The target is a transcriptional regulator of the Cro/CI family.

Target sequence: MTYDEKEHENLKRNSDPFEEHAKGSSFSERLGSVLGSKSGRAFSKEIGISYSTLHNYLSGVSSPTLDNLITLADKTGVSIEWLATGRGDEVREVKALYNAGLDIEEFALIPGYRIQVSAGHGALNPEQLEPSRFLAFRRKWLKFRGFNESELAIVWAKGDSMEPTIHSNDTLVVHLGRNNPADGHIYIFRDGDNLFVKRFQNMLGTWRLISDNNFYRDLDVPKQEQHQFEVVGQVVHIAKDIGD

Starting minibinder, 65 residues: SSNRMRLWRITVTDKDGKKYTGEPVAIPSKSGEILFKQKNFVSVFRPSKGELTSEQIDQIVIDRL

Modelled complex:
Amino acid sequence: MTYDEKEHENLKRNSDPFEEHAKGSSFSERLGSVLGSKSGRAFSKEIGISYSTLHNYLSGVSSPTLDNLITLADKTGVSIEWLATGRGDEVREVKALYNAGLDIEEFALIPGYRIQVSAGHGALNPEQLEPSRFLAFRRKWLKFRGFNESELAIVWAKGDSMEPTIHSNDTLVVHLGRNNPADGHIYIFRDGDNLFVKRFQNMLGTWRLISDNNFYRDLDVPKQEQHQFEVVGQVVHIAKDIGD
Amino acid sequence: SSNRMRLWRITVTDKDGKKYTGEPVAIPSKSGEILFKQKNFVSVFRPSKGELTSEQIDQIVIDRL
């Protein structure tokens, strides 16, 4: 995403009063968010500012000197402008350290979540879960497949019920916008707290949830029970790590 | 939330299967997603050696440690 796209996004919602309240934090509150759950003594040792000085900053008793503000920003990777004022980007853009030739604008980052499908629980809603991994996909590939990057999420397979199609620990790319199931395709289903992966077939109004491994029975879900299941999305890509 | 600073590692695999691993970076957990979506992530990637073009890249993985 470029500076131009970021500026256009920022201009769209500047008048929202809830966004204004969310952005109106004090310096002490911003510094506290950077500290997180880390102890103030551990943090002071890491950054080289005395604990008593750091405590005064966190409680709002004093404002930092310019030197200490620079030290705080440098050691934590946040921008001086955001730390001082709450405006601008929170994370400082650091100078490229090596000419890696990587162009993130050629790649879209798809979030991955520590949710295991078949025996796991939780939501695929990115706003409620913190991603544990991102995989980059070329934007040309997303365009070719007709995918919007915001509709994709990544989870890991667990178990063997979909062998040989899906093996345990396979990476599953899930299209969250495809929740009206179609015959022959593979979907993530939710039943209460349980997420599982099955192939779908409509049997004259009854859903058949098919395990590709024939040691497992298919599950037939009659129409009156279908409301108990959520179709989370379609598995549209499988990535396999061979050799381990 | 309770754990605001997270360590992240970027691993790039080229088309020959060779891996290039960057130094872990500490980024506030809420800001990490914003950084990876909005900024050139080259600013947080420091490969141990070598130089890559985007055409040489097979896979990019960014892991929370």
């Amino acid at each position: 995403m470029t500076y131009d796209e970021k500026e256009h996004e920022n201009l769209k919602r500047n008048s929202d009063p809830f966004e204004e309240h969310a952005k109106g934090s004090s310096f002490s509150e911003r510094l506290g968010s950077v500290l997180g759950s880390k102890s103030g003594r551990a943090f002071s040792k890491e950054i080289g500012i005395s604990y008593s000085t750091l405590h005064n900053y966190l409680s709002g008793v004093s404002s930092p000197t310019l030197d200490n503000l620079i030290t705080l920003a440098d050691k934590t990777g946040v921008s001086i402008e955001w730390l001082a004022t709450g405006r601008g980007d929170e994370v400082r853009e650091v100078k490229a350290l090596y000419n890696a030739g990587l162009d993130i604008e050629e790649f879209a980052l798809i979030p991955g979540y520590r949710i295991q499908v078949s025996a796991g629980h939780g939501a695929l809603n990115p706003e409620q879960l913190e991603p544990s991994r991102f995989l980059a996909f070329r934007r040309k590939w997303l365009k070719f497949r007709g995918f919007n990057e915001s509709e994709l999420a990544i989870v890991w397979a667990k178990g063997d019920s979909m062998e040989p199609t899906i093996h345990s620990n396979d990476t599953l790319v899930v299209h969250l916008g495809r929740n009206n199931p179609a015959d022959g395709h593979i979907y993530i289903f939710r039943d209460g707290d349980n997420l599982f992966v099955k192939r779908f077939q409509n049997m004259l109004g009854t859903w058949r949830l098919i395990s590709d491994n024939n040691f497992y029975r298919d599950l037939d879900v009659p129409k009156q029970e279908q409301h108990q299941f959520e179709v989370v999305g379609q598995v549209v890509h499988i990535a396999k790590d061979i050799g381990d | 939330s309770s754990n605001r600073m997270r360590l992240w590692r970027i691993t790039v695999t080229d088309k020959d299967g060779k891996k290039y691993t960057g130094e872990p970076v500490a980024i506030p957990s809420k800001s990490g997603e914003i950084l990876f979506k909005q900024k050139n992530f080259v600013s947080v990637f420091r490969p141990s050696k070598g130089e890559l073009t985007s055409e040489q890249i097979d896979q990019i993985v960014i892991d929370r440690l």

The site combines a helical patch of the target, around V94, L102 and I104, with strands carrying F107, L109 and S132 through R138. The binder's first helix lies on the patch, while its last strand pairs with the backbone of target F134 and A136. All structures and binding effects here come from computation, and none has been measured. Each step mutates the reference, meaning the best design so far.

## Step 1: positions 26, 41 and 55

The mutations A26->Y, F41->Y and E55->F are predicted to weaken binding greatly. The variant has no reliable placement on the target, so only the old contacts can be read. Binder F41, in the first helix, rests against target I104, where an added hydroxyl could be costly to bury. Strand residue A26 and loop residue E55 only graze target T76 and R138, respectively, but both become much bulkier. Any of the three could be responsible, and the starting design remains the reference.

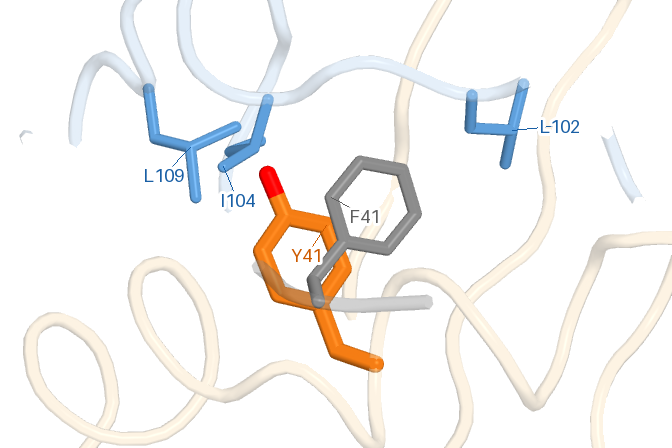
F41->Y overlaid on the earlier pose near target L102, I104 and L109, with the old side chain gray, the new one orange and target residues blue. These views use one predicted model apiece and draw its polar contacts as dashes; the discussion ignores those that don't recur across predictions.

## Step 2: positions 40 and 51

With N40->Q and E51->K, predicted affinity rises sharply. Binder N40, in the first helix, skims target I104, and loop residue E51 lies against target N99, yet neither replacement keeps a stable contact.

Instead, the binder shifts. Its Q38 now meets target Y98 and hydrogen-bonds to the L102 backbone, and its I34 reaches target F134. Binder R4, M5 and E33 give up their packing on target G36, V34 and F134, respectively. The benefit may come from better seating of the helix, though it cannot be assigned to either mutation. Both are carried forward in the new reference.

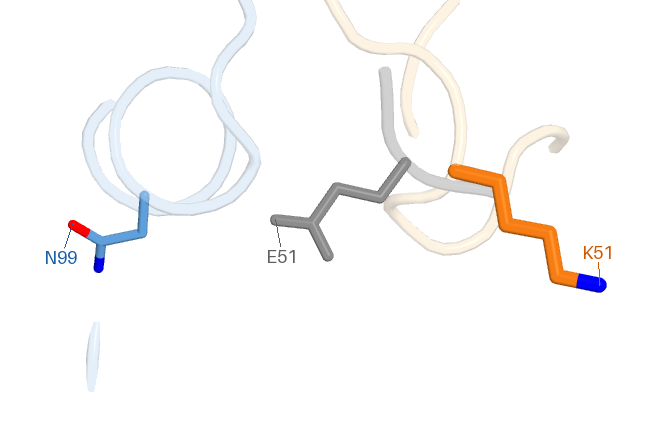
E51->K shown with target N99.

## Step 3: positions 45, 62 and 63

The combination F45->Y, I62->V and D63->E comes out far behind in the prediction. Binder F45, in the first helix, sits against target A96, L97 and A100, a nonpolar surface well suited to a plain aromatic ring. Y45 holds no lasting contact in the shifted pose, perhaps because its hydroxyl fits poorly there.

In the binder's last strand, V62 keeps the backbone bond to target F134 but loses the packing that the larger isoleucine makes on target L109. Binder E63 preserves the salt bridge to target R133. The lost hydrophobic contacts are the likelier causes, and the reference stays.

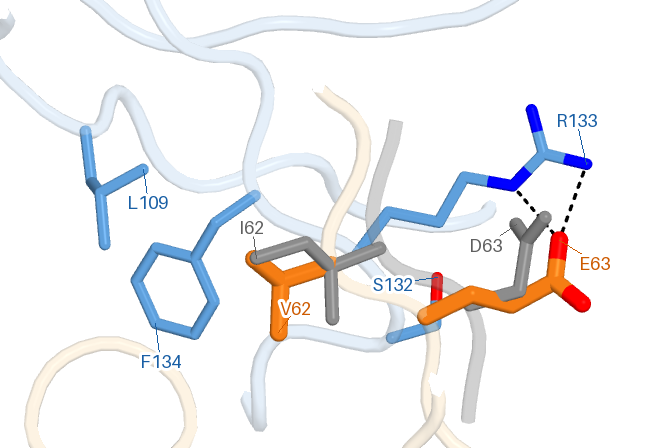
I62->V and D63->E near target L109, S132, R133 and F134, with the old binder overlaid on the new pose.

## Step 4: positions 38 and 45

Pairing Q38->E with F45->Y has a strongly negative predicted effect. In the reference, binder Q38 lies against target L97, Y98 and I104 and bonds to the L102 backbone. Glutamate adds a charge and lacks the amide's hydrogen-bond donor, and here it makes no persistent contact.

Binder Y45 again leaves the nonpolar patch, and as the pose moves, binder R46 loses its salt bridge to target E93. The helix seems to lose its grip at both mutated positions, so neither change is kept.

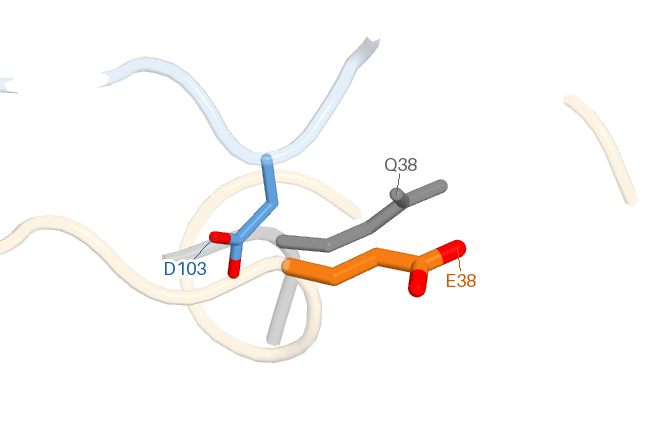
Q38->E near target D103, with the old binder overlaid on the new pose.

## Step 5: positions 45, 46 and 62

Predicted affinity falls steeply with F45->I, R46->T and I62->R. No dependable pose emerges, but each mutation alters a contact residue. Binder 45 loses the ring that covers target A96, L97 and A100. Threonine at binder 46 cannot replace the arginine's salt bridge to target E93, and arginine at binder 62 would bring charge toward nonpolar target L109. These possible costs cannot be separated, and the reference is unchanged.

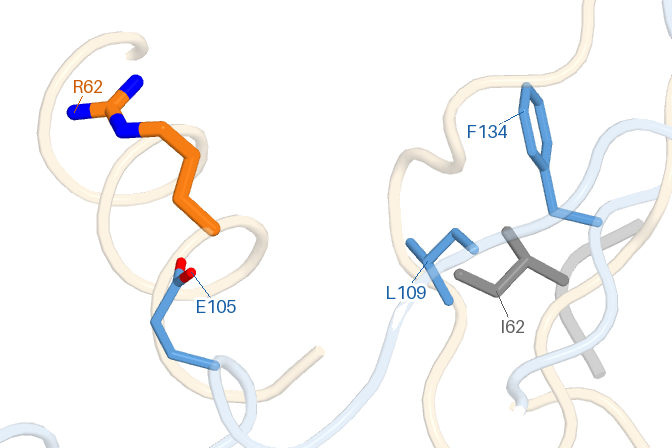
I62->R overlaid on the earlier pose near target E105, L109 and F134.

## Step 6: positions 36, 47 and 57

The set F36->L, P47->A and I57->V is predicted to strengthen binding. In a binder loop, L36 retains the contact with target L109 but drops the one with F134. Binder I34 now also reaches target L109, possibly using room left by the ring. Binder Q38 and K39 gain packing on target V94 and V91, respectively, while binder W8 leaves target S132.

Loop residue V57, like isoleucine, rests on target F107 and bonds through its backbone to target R138. Binder 47 has no regular target contact before or after, although replacing proline may steady the first helix. No single mutation can be credited, and all three enter the reference.

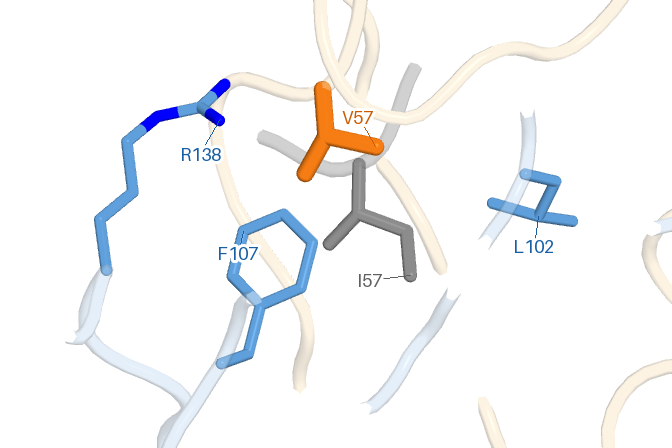
I57->V beside target L102, F107 and R138.

## Step 7: positions 29 and 62

The variant with S29->M and I62->Q is markedly inferior by the score. The prediction cannot place it with confidence. Binder S29, in the third strand, has no consistent target contact, whereas I62 packs on target L109 and pairs with the F134 backbone. Putting a polar amide at this hydrophobic contact is the more plausible cause, though M29 is not cleared. The reference is retained.

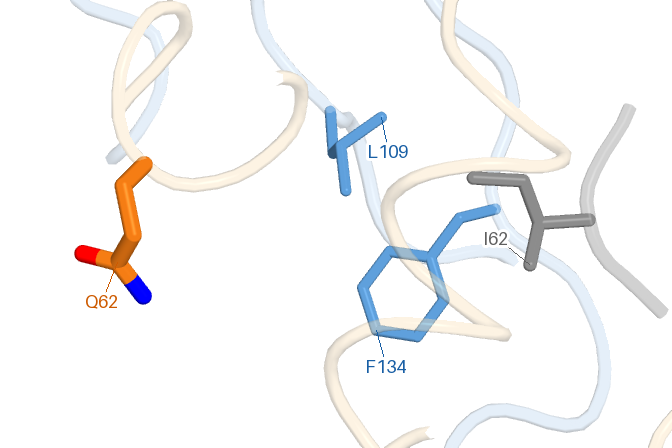
I62->Q overlaid on the earlier pose near target L109 and F134.

## Step 8: positions 29, 34 and 38

Together, S29->D, I34->T and Q38->E leave predicted affinity about level. The pose shifts, and binder D29 picks up a hydrogen bond to target S37. In the fourth strand, binder T34 trades isoleucine's packing on target L109 and F134 for contact with target E90.

Binder E38 still touches target V94 and I104, but now bonds to the backbone of target E90 and V91, close to the like charge of D89. Gains and losses may cancel, and the reference stands. Since glutamate is tolerated here, F45->Y becomes the stronger suspect in step 4.

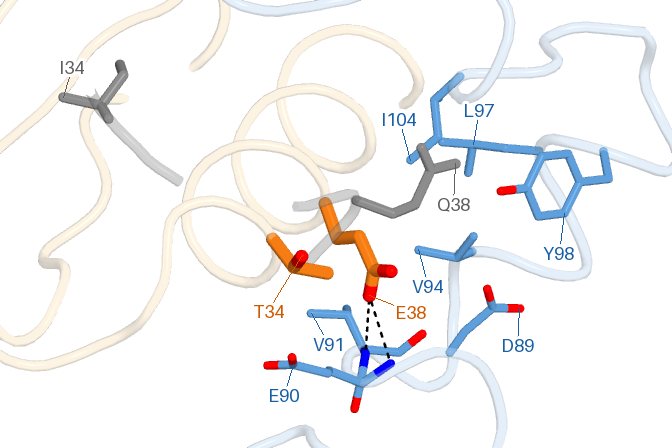
Q38->E and I34->T with target D89, E90, V91, V94, L97, Y98 and I104.

## Step 9: positions 33, 63 and 64

The predicted effect of E33->Q, D63->N and R64->E is roughly neutral. Near the end of the binder's last strand, N63 turns the salt bridge with target R133 into a hydrogen bond. Binder E64 loses the bridge to target E130 and the bond to the P131 backbone, but still pairs with target S132.

In the shifted pose, binder Q33 packs on target L109 and F134 as its neighbor I34 withdraws. The terminal charges appear dispensable, at least in this combination. The reference does not change.

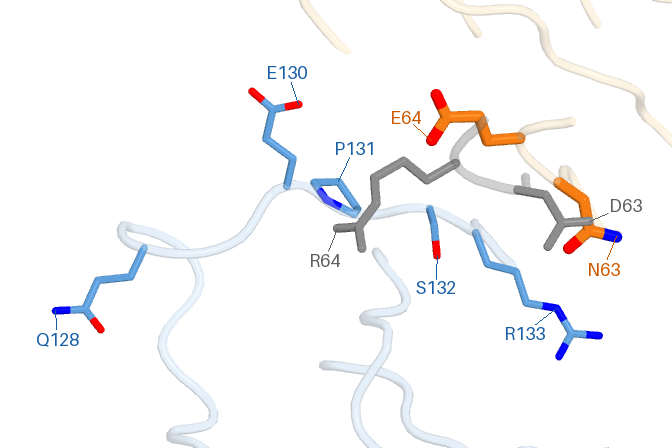
R64->E and D63->N with target Q128, E130, P131, S132 and R133.

## Step 10: positions 6, 33 and 63

With R6->K, E33->A and D63->E, predicted binding is essentially unchanged. Binder K6, in the first strand, and E63 only brush their former salt-bridge partners, target E130 and R133. Binder A33 is as marginal at the interface as the glutamate it replaces.

These bridges may add little because water competes for the charges. The result also points away from D63->E as the cause in step 3. None of the mutations is adopted.

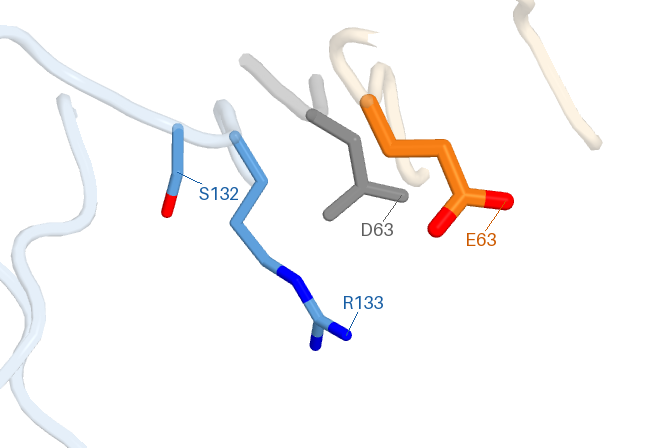
D63->E beside target S132 and R133.

## Step 11: positions 42 and 54

Introducing V42->M and S54->L is predicted to weaken binding. Helix residue M42 meets target E93 and L97 just as valine does. The larger change is in the binder loop, where S54 bonds to the backbone of target G101 and D103 and nestles against F107.

Binder L54 has no hydroxyl. It keeps its backbone bond to target R138 and makes one to A100, but loses the G101 and D103 bonds and the F107 contact. Binder K39 also parts from target E90 and V91. A small polar side chain probably suits this loop better, though M42 may share the cost. The reference holds.

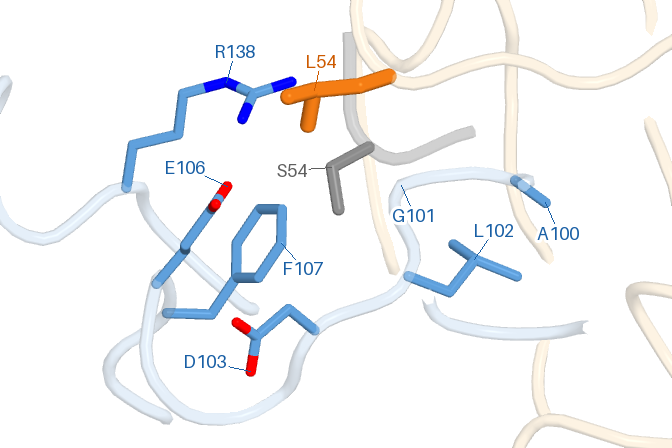
S54->L with target A100, G101, L102, D103, E106, F107 and R138.

## Step 12: positions 3 and 35

The pair N3->F and L35->F comes out about even in the prediction. Binder F3, in the N-terminal loop, finds target P17, where asparagine has no fixed partner. In the fourth strand, binder 35 exchanges contact with target F18 for N14. Extra aromatic surface at these outlying spots brings no evident benefit, and the reference is kept.

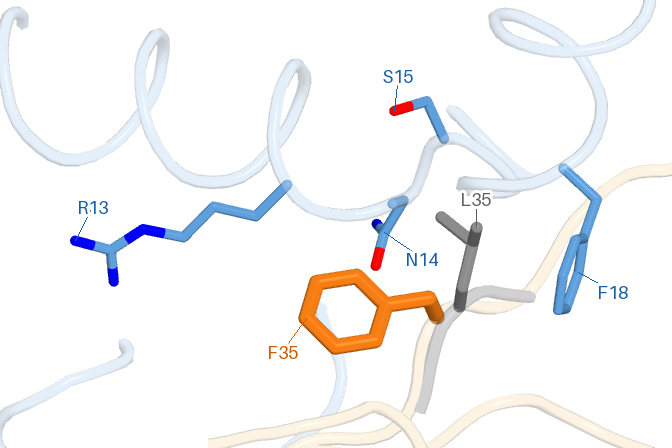
L35->F near target R13, N14, S15 and F18.

## Step 13: positions 3 and 42

Combining N3->F with V42->L makes little difference to predicted affinity. The pose moves, and binder F3 now settles against target K38, F43, E46, I47, K75 and T76. So different a location from step 12 suggests that the ring has no specific home.

Binder L42 preserves the packing on target E93 and L97, while binder I34 leaves target L109 and F134. The additional contacts yield no net gain, so the reference remains.

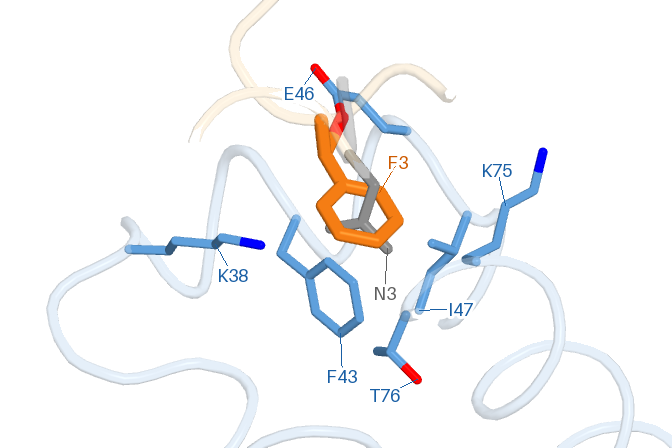
N3->F near target K38, F43, E46, I47, K75 and T76, with the old binder overlaid on the new pose.

## Step 14: positions 3, 35 and 57

The variant carrying N3->Q, L35->K and V57->I is on a par with the reference by the score. Binder Q3 stays free of the target, and K35 gives up leucine's contact with target F18 at no apparent cost. Binder I57 makes the same contacts as valine with target F107 and R138. Either branched residue seems adequate, which hints that the gain in step 6 came from the other mutations. Nothing is carried forward.

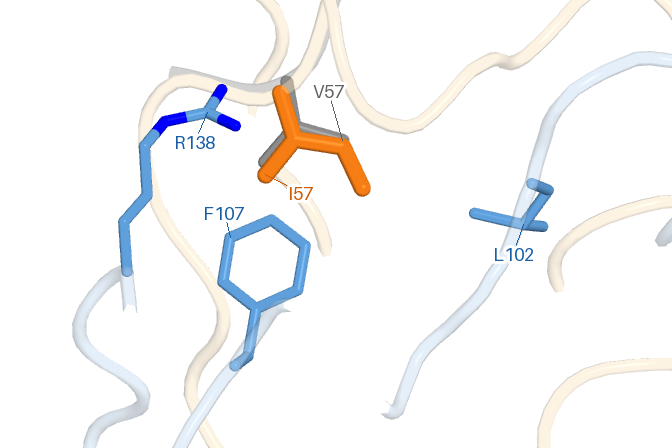
V57->I beside target L102, F107 and R138.

## Step 15: positions 37 and 62

For K37->S with I62->G, the predicted effect is heavily negative. No credible pose is found. Binder K37 is a loop residue that scarcely reaches target I104. Glycine at binder 62 removes the side chain that packs on target L109 and may loosen the strand pairing with F134. That is the likelier explanation, since every variant that changes I62 fares far worse, albeit always alongside other mutations. The reference stays.

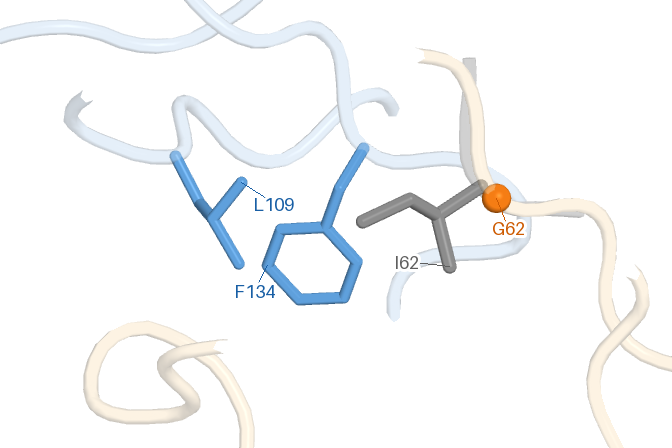
I62->G overlaid on the earlier pose near target L109 and F134.

## The resulting design

The best design overall comes from step 6 and carries F36->L, N40->Q, P47->A, E51->K and I57->V. It is far ahead of the start in predicted binding, and its modelled interface is confident.

Final sequence: SSNRMRLWRITVTDKDGKKYTGEPVAIPSKSGEILLKQKQFVSVFRASKGKLTSEQVDQIVIDRL

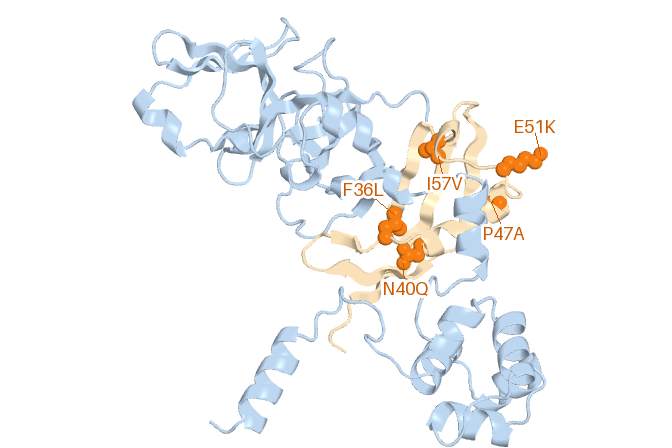
The whole final complex, with the target pale blue, the binder pale orange and side chains that differ from the start as orange spheres.

## What this target wants

The predictions favor a binder that pairs a strand with target S132, F134 and A136 while seating a helix on the neighboring nonpolar patch. In the strand, they favor isoleucine at binder 62 against target L109, with I60 on target F107 and A136. In the helix, they favor phenylalanine at binder 45 against target A96, L97, A100 and L102. Binder F41 on target I104, valine or leucine at 42, and R46 bridging to target E93 support it, and Q38 supplies an amide for the target backbone.

In the binder's loops, the predictions favor serine at 54 and valine or isoleucine at 57. Binder positions 3, 6, 33, 35, 63 and 64 appear tolerant, and bulk at 3 or 35 earns nothing. Although no mutation is tested alone, the predictions argue against smaller, polar or charged residues at binder 62, tyrosine or isoleucine at 45, and a bulky hydrophobic residue at 54.